# Editing a minibinder against a Vibrio nuclear transport factor 2 family protein

## The starting design

The target was a nuclear transport factor 2 family protein from Vibrio, possibly a single domain of it, and the binder was a helical 71-residue miniprotein.

Target sequence: MMLSINKYVIAAALSLITMSAHANTAPSCNNEQVCKFGMAAEDAFFEGWATGDWDMFRDMLKKDDLIFQFPDGPFKGRALGKEGYNNINLWIDHHIEMKNRIHESVRNQRFGIDDWYYFADEAKGHFYGKDYVGSHMIGFRFENDKIVEYREYVGDLTDWK

Starting design: MKVTDNMSPVLKPLPEYEKDPEKYFGLGMLLMDLLKNGIDVEEFIASYDEEDRKFLEEVLKALEELEKQNQ

Backbone model:
């Protein structure tokens, strides 16, 4: 008699692993409209990272009027207005050209307050020919349904090679 | 005060960060960015459970101590 695999044991184990590996935090919202716009922008952002198709995310950027900023860390910098709008688009173009991708992101924080939507994650991807793992905290500030400020903090990368 | 000029030393000593750096990096940086923007953090902190609130309070305490050392 050939041994049969117990499908209920395998299904239970896979369910536990799947739940542990893929749970994203539900957003906490003090401003429902900002969370609605922010969640849509978050989806477009990660579609861009996953596929290289950033068109939906770019359409959410306020033309010629955007603050693009990494406030701290190895990529610290800030650009305003037309320059900020141009710089975030050049940043996107660069990642498309280099085929930099994020294939997996687990959001551990998602929060909307005043005109800001924030999320934080651990992400895995492929950047500049190497496997990438990084922690990030990213904020979008909205004016109506458009992003007028992008902020990003990058966690400690000293162990990434 | 320039509380955000070097944020890594504020988080790295905390026990919660050591145990779950990905979660507590995000939570800590969120608090610090709200403070940098001048947003009242009382409602934000109150929205978290006891464990996460204690972490956020330790971050505030560490930021206040860092500010005193830089005066």
């Amino acid at each position: 008699m050939m041994l049969s695999i117990n499908k209920y044991v395998i299904a239970a184990a896979l369910s536990l692993i799947t739940m542990s590996a893929h749970a994203n935090t539900a957003p906490s919202c003090n401003n429902e409209q900002v969370c609605k716009f922010g969640m849509a922008a978050e989806d477009a952002f990660f579609e861009g990272w996953a596929t290289g198709d950033w068109d939906m995310f770019r359409d959410m950027l306020k033309k010629d009027d955007l603050i693009f900023q990494f406030p701290d860390g190895p990529f610290k910098g800030r650009a305003l207005g037309k320059e900020g709008y141009n710089n975030i688009n050049l940043w996107i173009d660069h990642h498309i050209e280099m085929k930099n991708r994020i294939h997996e992101s687990v959001r551990n924080q998602r929060f909307g307050i005043d005109d800001w939507y924030y999320f934080a994650d651990e992400a895995k991807g492929h950047f500049y020919g190497k496997d990438y793992v990084g922690s990030h905290m990213i904020g979008f500030r909205f004016e109506n349904d458009k992003i007028v400020e992008y902020r990003e903090y990058v966690g400690d990368l000293t162990d990434w090679k | 005060m320039k509380v955000t000029d070097n944020m890594s030393p504020v988080l790295k000593p905390l026990p919660e960060y050591e145990k779950d750096p990905e979660k507590y990096f995000g939570l800590g940086m969120l608090l610090m960015d709200l403070l940098k923007n001048g947003i009242d953090v009382e409602e934000f902190i109150a929205s978290y459970d006891e464990e996460d609130r204690k972490f956020l309070e330790e971050v505030l305490k560490a930021l206040e101590e860092l500010e005193k050392q830089n005066q």

The binder laid its third helix across the target's strands, with F25, M29, L30 and L34 supplying nonpolar contacts and D33 and N37 forming hydrogen bonds. Its fourth helix rested near target N30 and F111. All structures and binding effects here are a model's predictions, not measurements. Each step edited the best design so far, called the parent.

## D33S

Binder D33 formed hydrogen bonds with target Y118 and Y153, a salt bridge with R151 and a contact with M137. D33S was predicted to weaken affinity. The variant could not be placed reliably, probably because short, neutral serine cannot sustain that polar network.

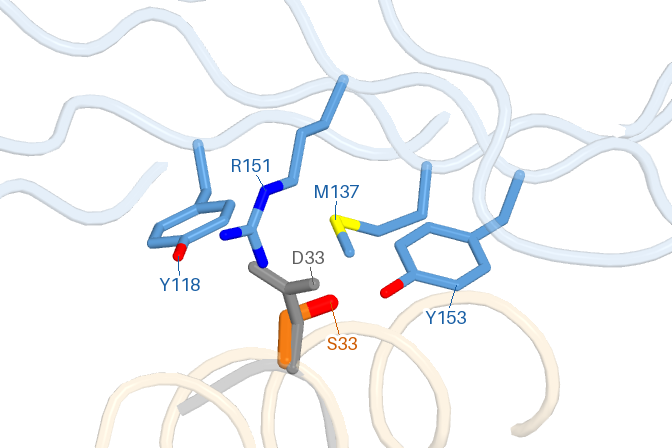
D33S on the parent's pose near target Y118, M137, R151 and Y153, with the old side chain gray, the new one orange and target residues blue. Each close-up shows one of several predicted models, with close polar atoms joined by dashes; the text follows the consensus of the predictions, so the two can differ.

## K23F and F25Y

Binder K23 grazed target N108 and Q109, while F25 lay against S135, H136 and Y153 through G155. With K23F and F25Y included, the binder was expected to fall far behind the parent. No dependable pose emerged. An added hydroxyl may fit poorly at position 25, but K23F could equally be responsible.

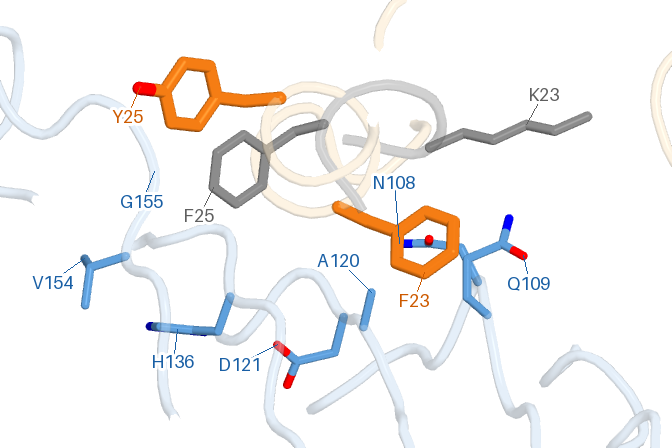
K23F and F25Y on the parent's pose, near target N108, Q109, H136 and V154.

## I39L

Binder I39, in the loop after the third helix, touched target I113. The prediction for I39L was enhanced binding, and it became the parent. Leucine packed against target W116 instead, perhaps because branching farther from the backbone helped it reach the indole ring.

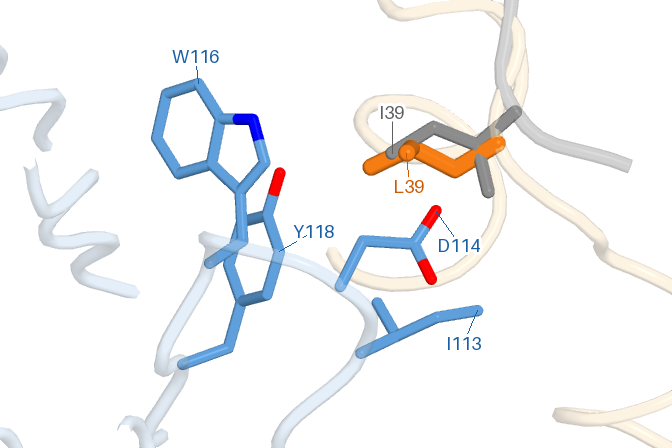
I39L beside target I113, D114, W116 and Y118.

## M29A and L39W

Binder M29 rested on target M137 and Y153, and L39 on W116. With M29A and L39W, the modelled complex seemed much more loosely bound. Its arrangement was uncertain. Alanine may have left a gap, or tryptophan may have crowded the loop.

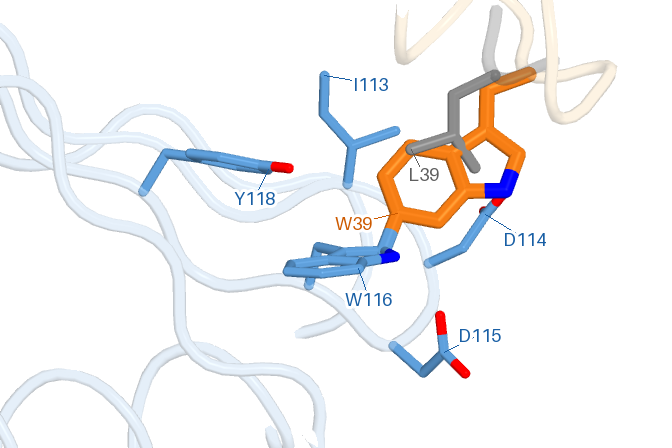
L39W near target I113, D114, W116 and Y118.

## F25E

Binder F25 covered target S135, H136 and Y153 through G155. The F25E variant was predicted to perform far worse than the parent. It found no convincing placement, plausibly because a carboxylate is costly to bury where a nonpolar ring had sat.

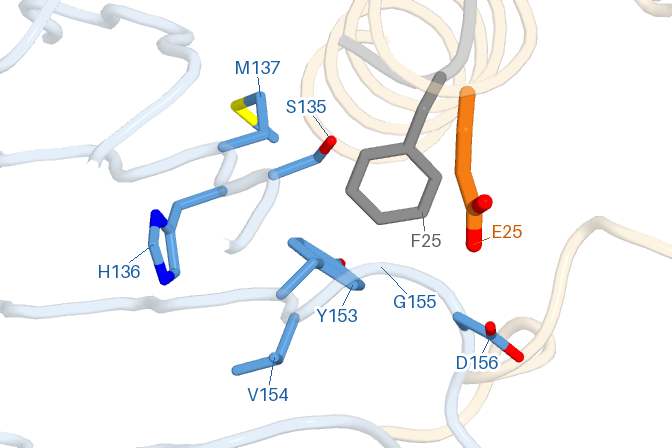
F25E on the parent's pose, near target S135, H136 and Y153 through D156.

## N37D

Binder N37 leaned on target W116 and hydrogen-bonded to Y118. N37D sharply weakened predicted affinity. The pose became uncertain. Although target R151 lay nearby, aspartate loses the amide's hydrogen-bond donor and adds a negative charge near binder D33, either of which might be unfavorable.

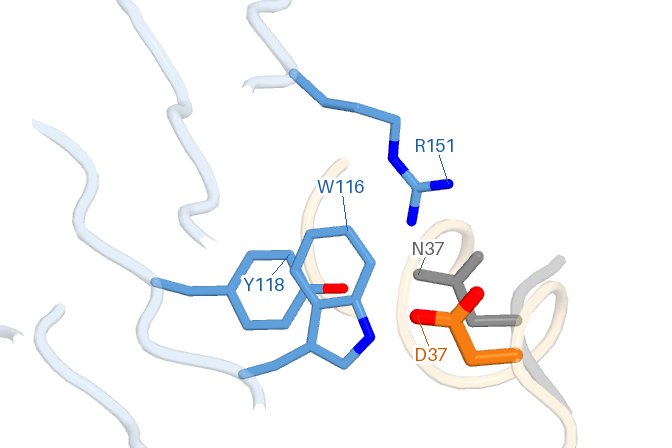
N37D on the parent's pose, near target W116, Y118 and R151.

## E22L

Binder E22, early in the third helix, pressed against the like-charged target E122. A binder carrying E22L was expected to underperform the parent badly. No reliable complex resulted, suggesting that any relief from repulsion was outweighed by putting a hydrophobic group beside a carboxylate.

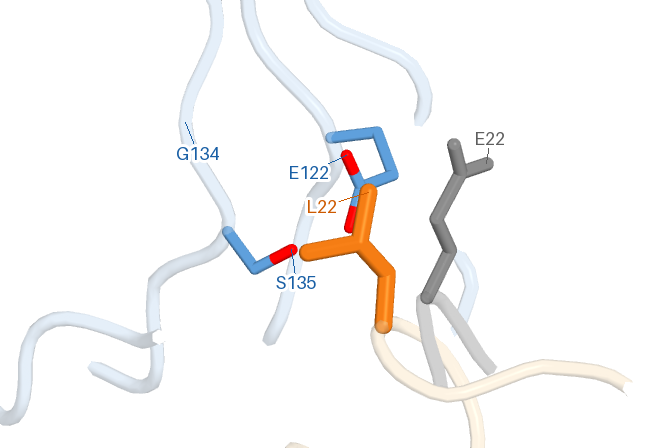
E22L on the parent's pose, near target E122, G134 and S135.

## N6Q

Binder N6, in the opening loop, made a backbone hydrogen bond to target D72. For N6Q, the computed result was greatly reduced binding. The binder's position was unresolved, and the contacts do not explain why, since glutamine retains the same backbone groups.

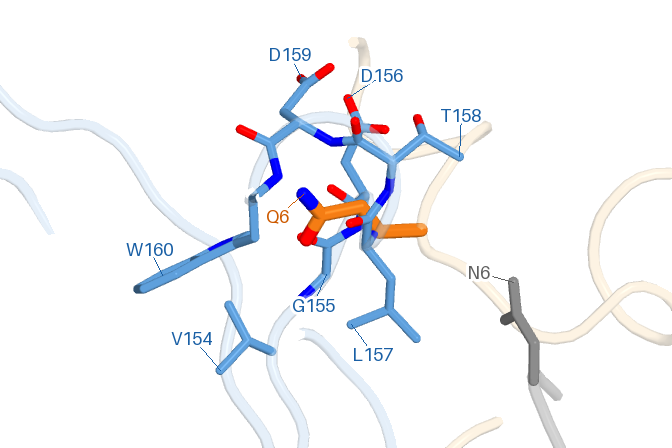
N6Q on the parent's pose, near target V154 through W160.

## T4E, K36I and F44I

Binder T4 brushed target D72, K36 lightly touched P71 and Y153, and F44 packed against F111. With T4E, K36I and F44I, the predicted complex seemed far looser. No pose was trustworthy. Repulsion from target D72 or poorer packing on F111 could have contributed, but no edit was isolated.

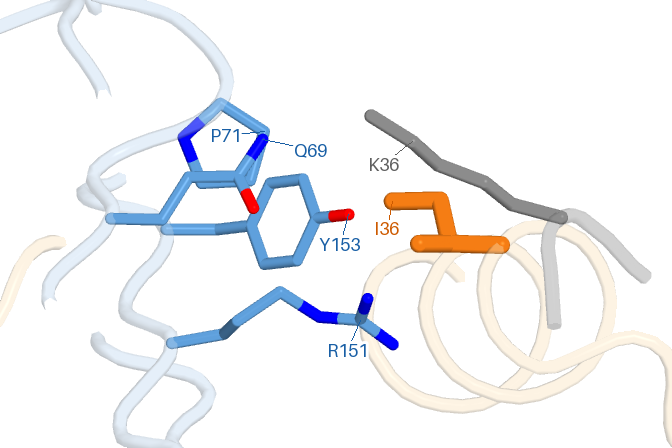
K36I on the parent's pose, near target Q69, P71, R151 and Y153.

## E22F

Binder E22 still abutted target E122. The E22F variant performed far worse than the parent in the predictions. Like leucine, phenylalanine gave no settled pose, strengthening the inference that this site disfavors hydrophobic side chains.

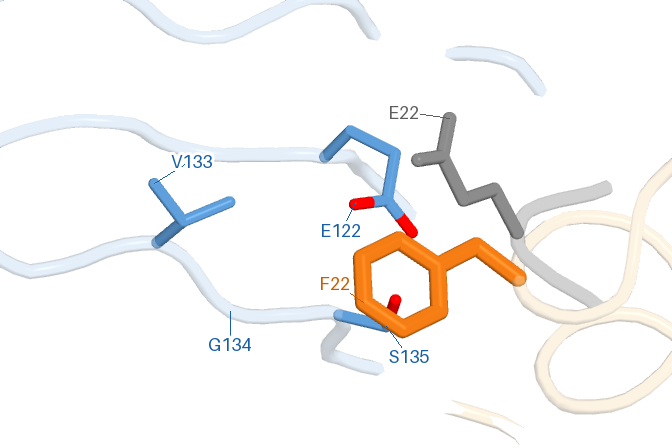
E22F on the parent's pose, near target E122, V133, G134 and S135.

## T4R

Binder T4 made only glancing contact with target D72. T4R was predicted to weaken affinity greatly. The variant could not be positioned with confidence, despite offering a charge complementary to that aspartate. So faint an original contact does not account for the result.

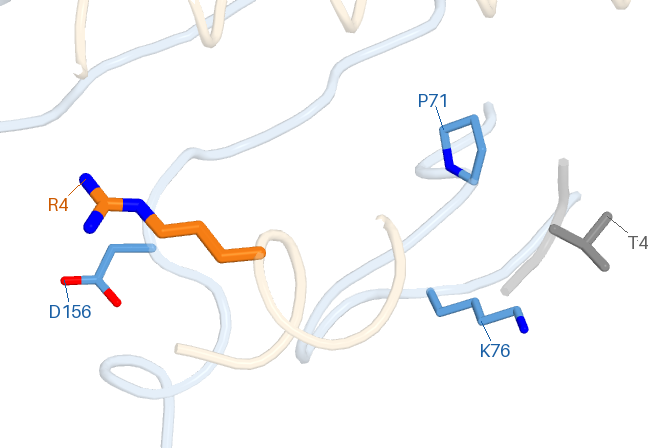
T4R on the parent's pose, near target P71, K76 and D156.

## E22K, L30I and F44M

Binder E22 adjoined target E122, L30 rested on Y118 and M137, and F44 on F111. With E22K, L30I and F44M, the binder was expected to outbind the parent by a wide margin, and all three were carried forward.

K22 touched target E122 and W160, I30 added Q109 to the old contacts, and M44 stayed on F111. Elsewhere, binder Y17 hydrogen-bonded to target D159, binder P21 touched the same residue, and binder E43 reached target I113. Reversing the charge beside target E122 plausibly helped, though the credit belongs to the combination.

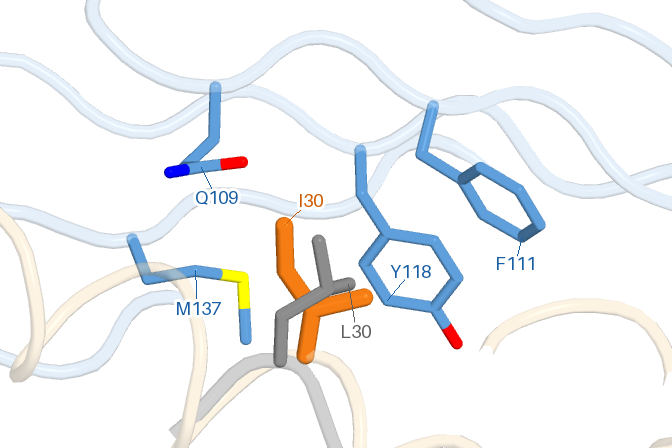
L30I among target Q109, F111, Y118 and M137.

## Y48F

Binder Y48, in the loop after the fourth helix, hydrogen-bonded to target Q109. The prediction for Y48F was much reduced binding. The binder adopted a different pose, with F48 against target S28, C29, N30, F111 and I113. The lost hydroxyl had probably helped fix the original orientation.

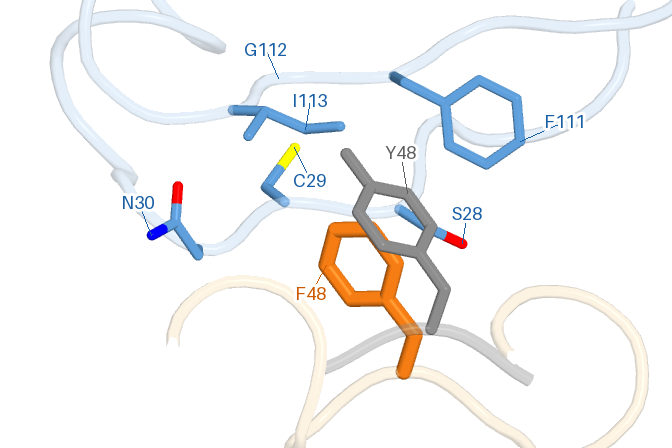
Y48F with the parent laid onto the new pose, near target S28, N30, F111 and I113.

## L34N

Binder L34 lay against target Y118. With L34N, the modelled complex seemed much less tightly bound. No clear pose remained, presumably because a polar amide is a poor substitute for leucine against an aromatic ring.

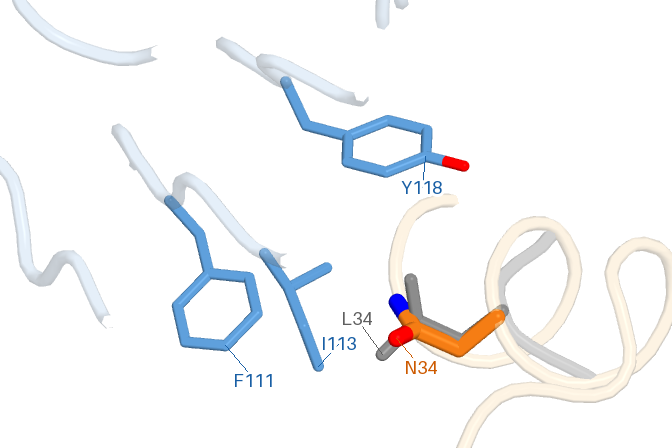
L34N on the parent's pose, near target F111, I113 and Y118.

## P9A and K12R

In the binder's first helix, P9 had no persistent target contact, while K12 touched target D156 and formed a salt bridge with it. The P9A and K12R variant was predicted to outperform the parent and replaced it. R12 kept the bridge, A9 had no lasting contact, and binder P21 left target D159. Arginine may pair better with aspartate, or alanine may suit the helix; the contacts cannot decide.

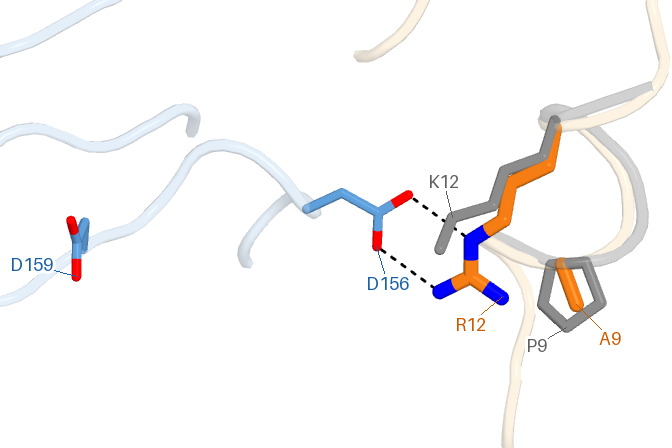
K12R and P9A with target D156 and D159.

## V59A

Binder V59, in the fifth helix, had no consistent contact with the target. V59A weakened predicted affinity. Alanine also stayed clear, but binder I30 lost its contact with target Q109, so the smaller side chain may have loosened the packing that supports the binding helix.

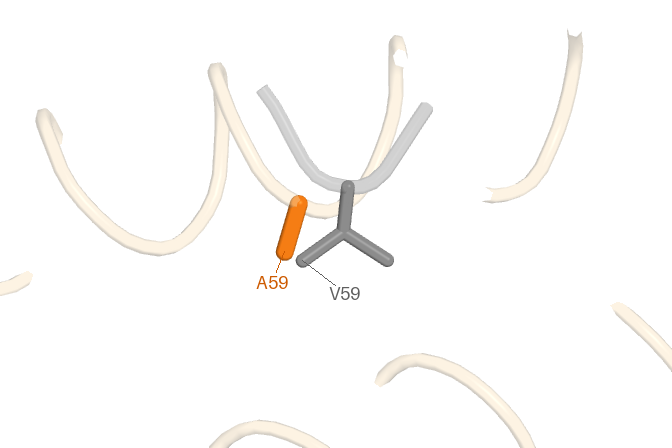
V59A, with no target residue close enough to be drawn.

## The final design

The best design carried P9A, K12R, E22K, L30I, I39L and F44M. It had a confidently modelled interface and was predicted to bind far better than the start.

Final design: MKVTDNMSAVLRPLPEYEKDPKKYFGLGMILMDLLKNGLDVEEMIASYDEEDRKFLEEVLKALEELEKQNQ

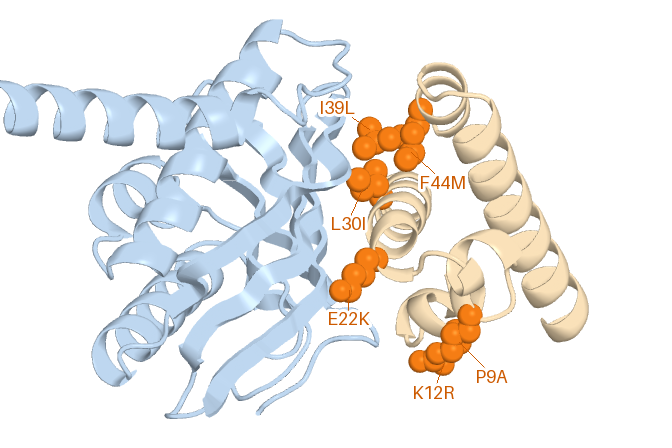
The final complex, with the target pale blue, the binder pale orange and side chains that differ from the start as orange spheres.

## What this target wants

The predictions favor a helix presenting nonpolar side chains to the target's strands: binder F25 against target S135, H136 and Y153 through G155, M29 and I30 over target M137, and L34 on target Y118. Binder L39 and M44 extend this surface to target W116 and F111.

The favored polar anchors are binder aspartate at 33 and asparagine at 37, facing target Y118 and R151, and the Y48 hydroxyl, facing target Q109. Positive binder residues at 12 and 22 appear to suit target D156 and E122, although both edits came in combination with others.

The predictions argue against hydrophobic residues at binder position 22, negative charge at 25 or 37, a polar amide at 34, and removing the carboxylate at 33 or the hydroxyl at 48. They also favor keeping binder T4, N6 and V59, whose side chains mattered more than their sparse or absent target contacts suggested.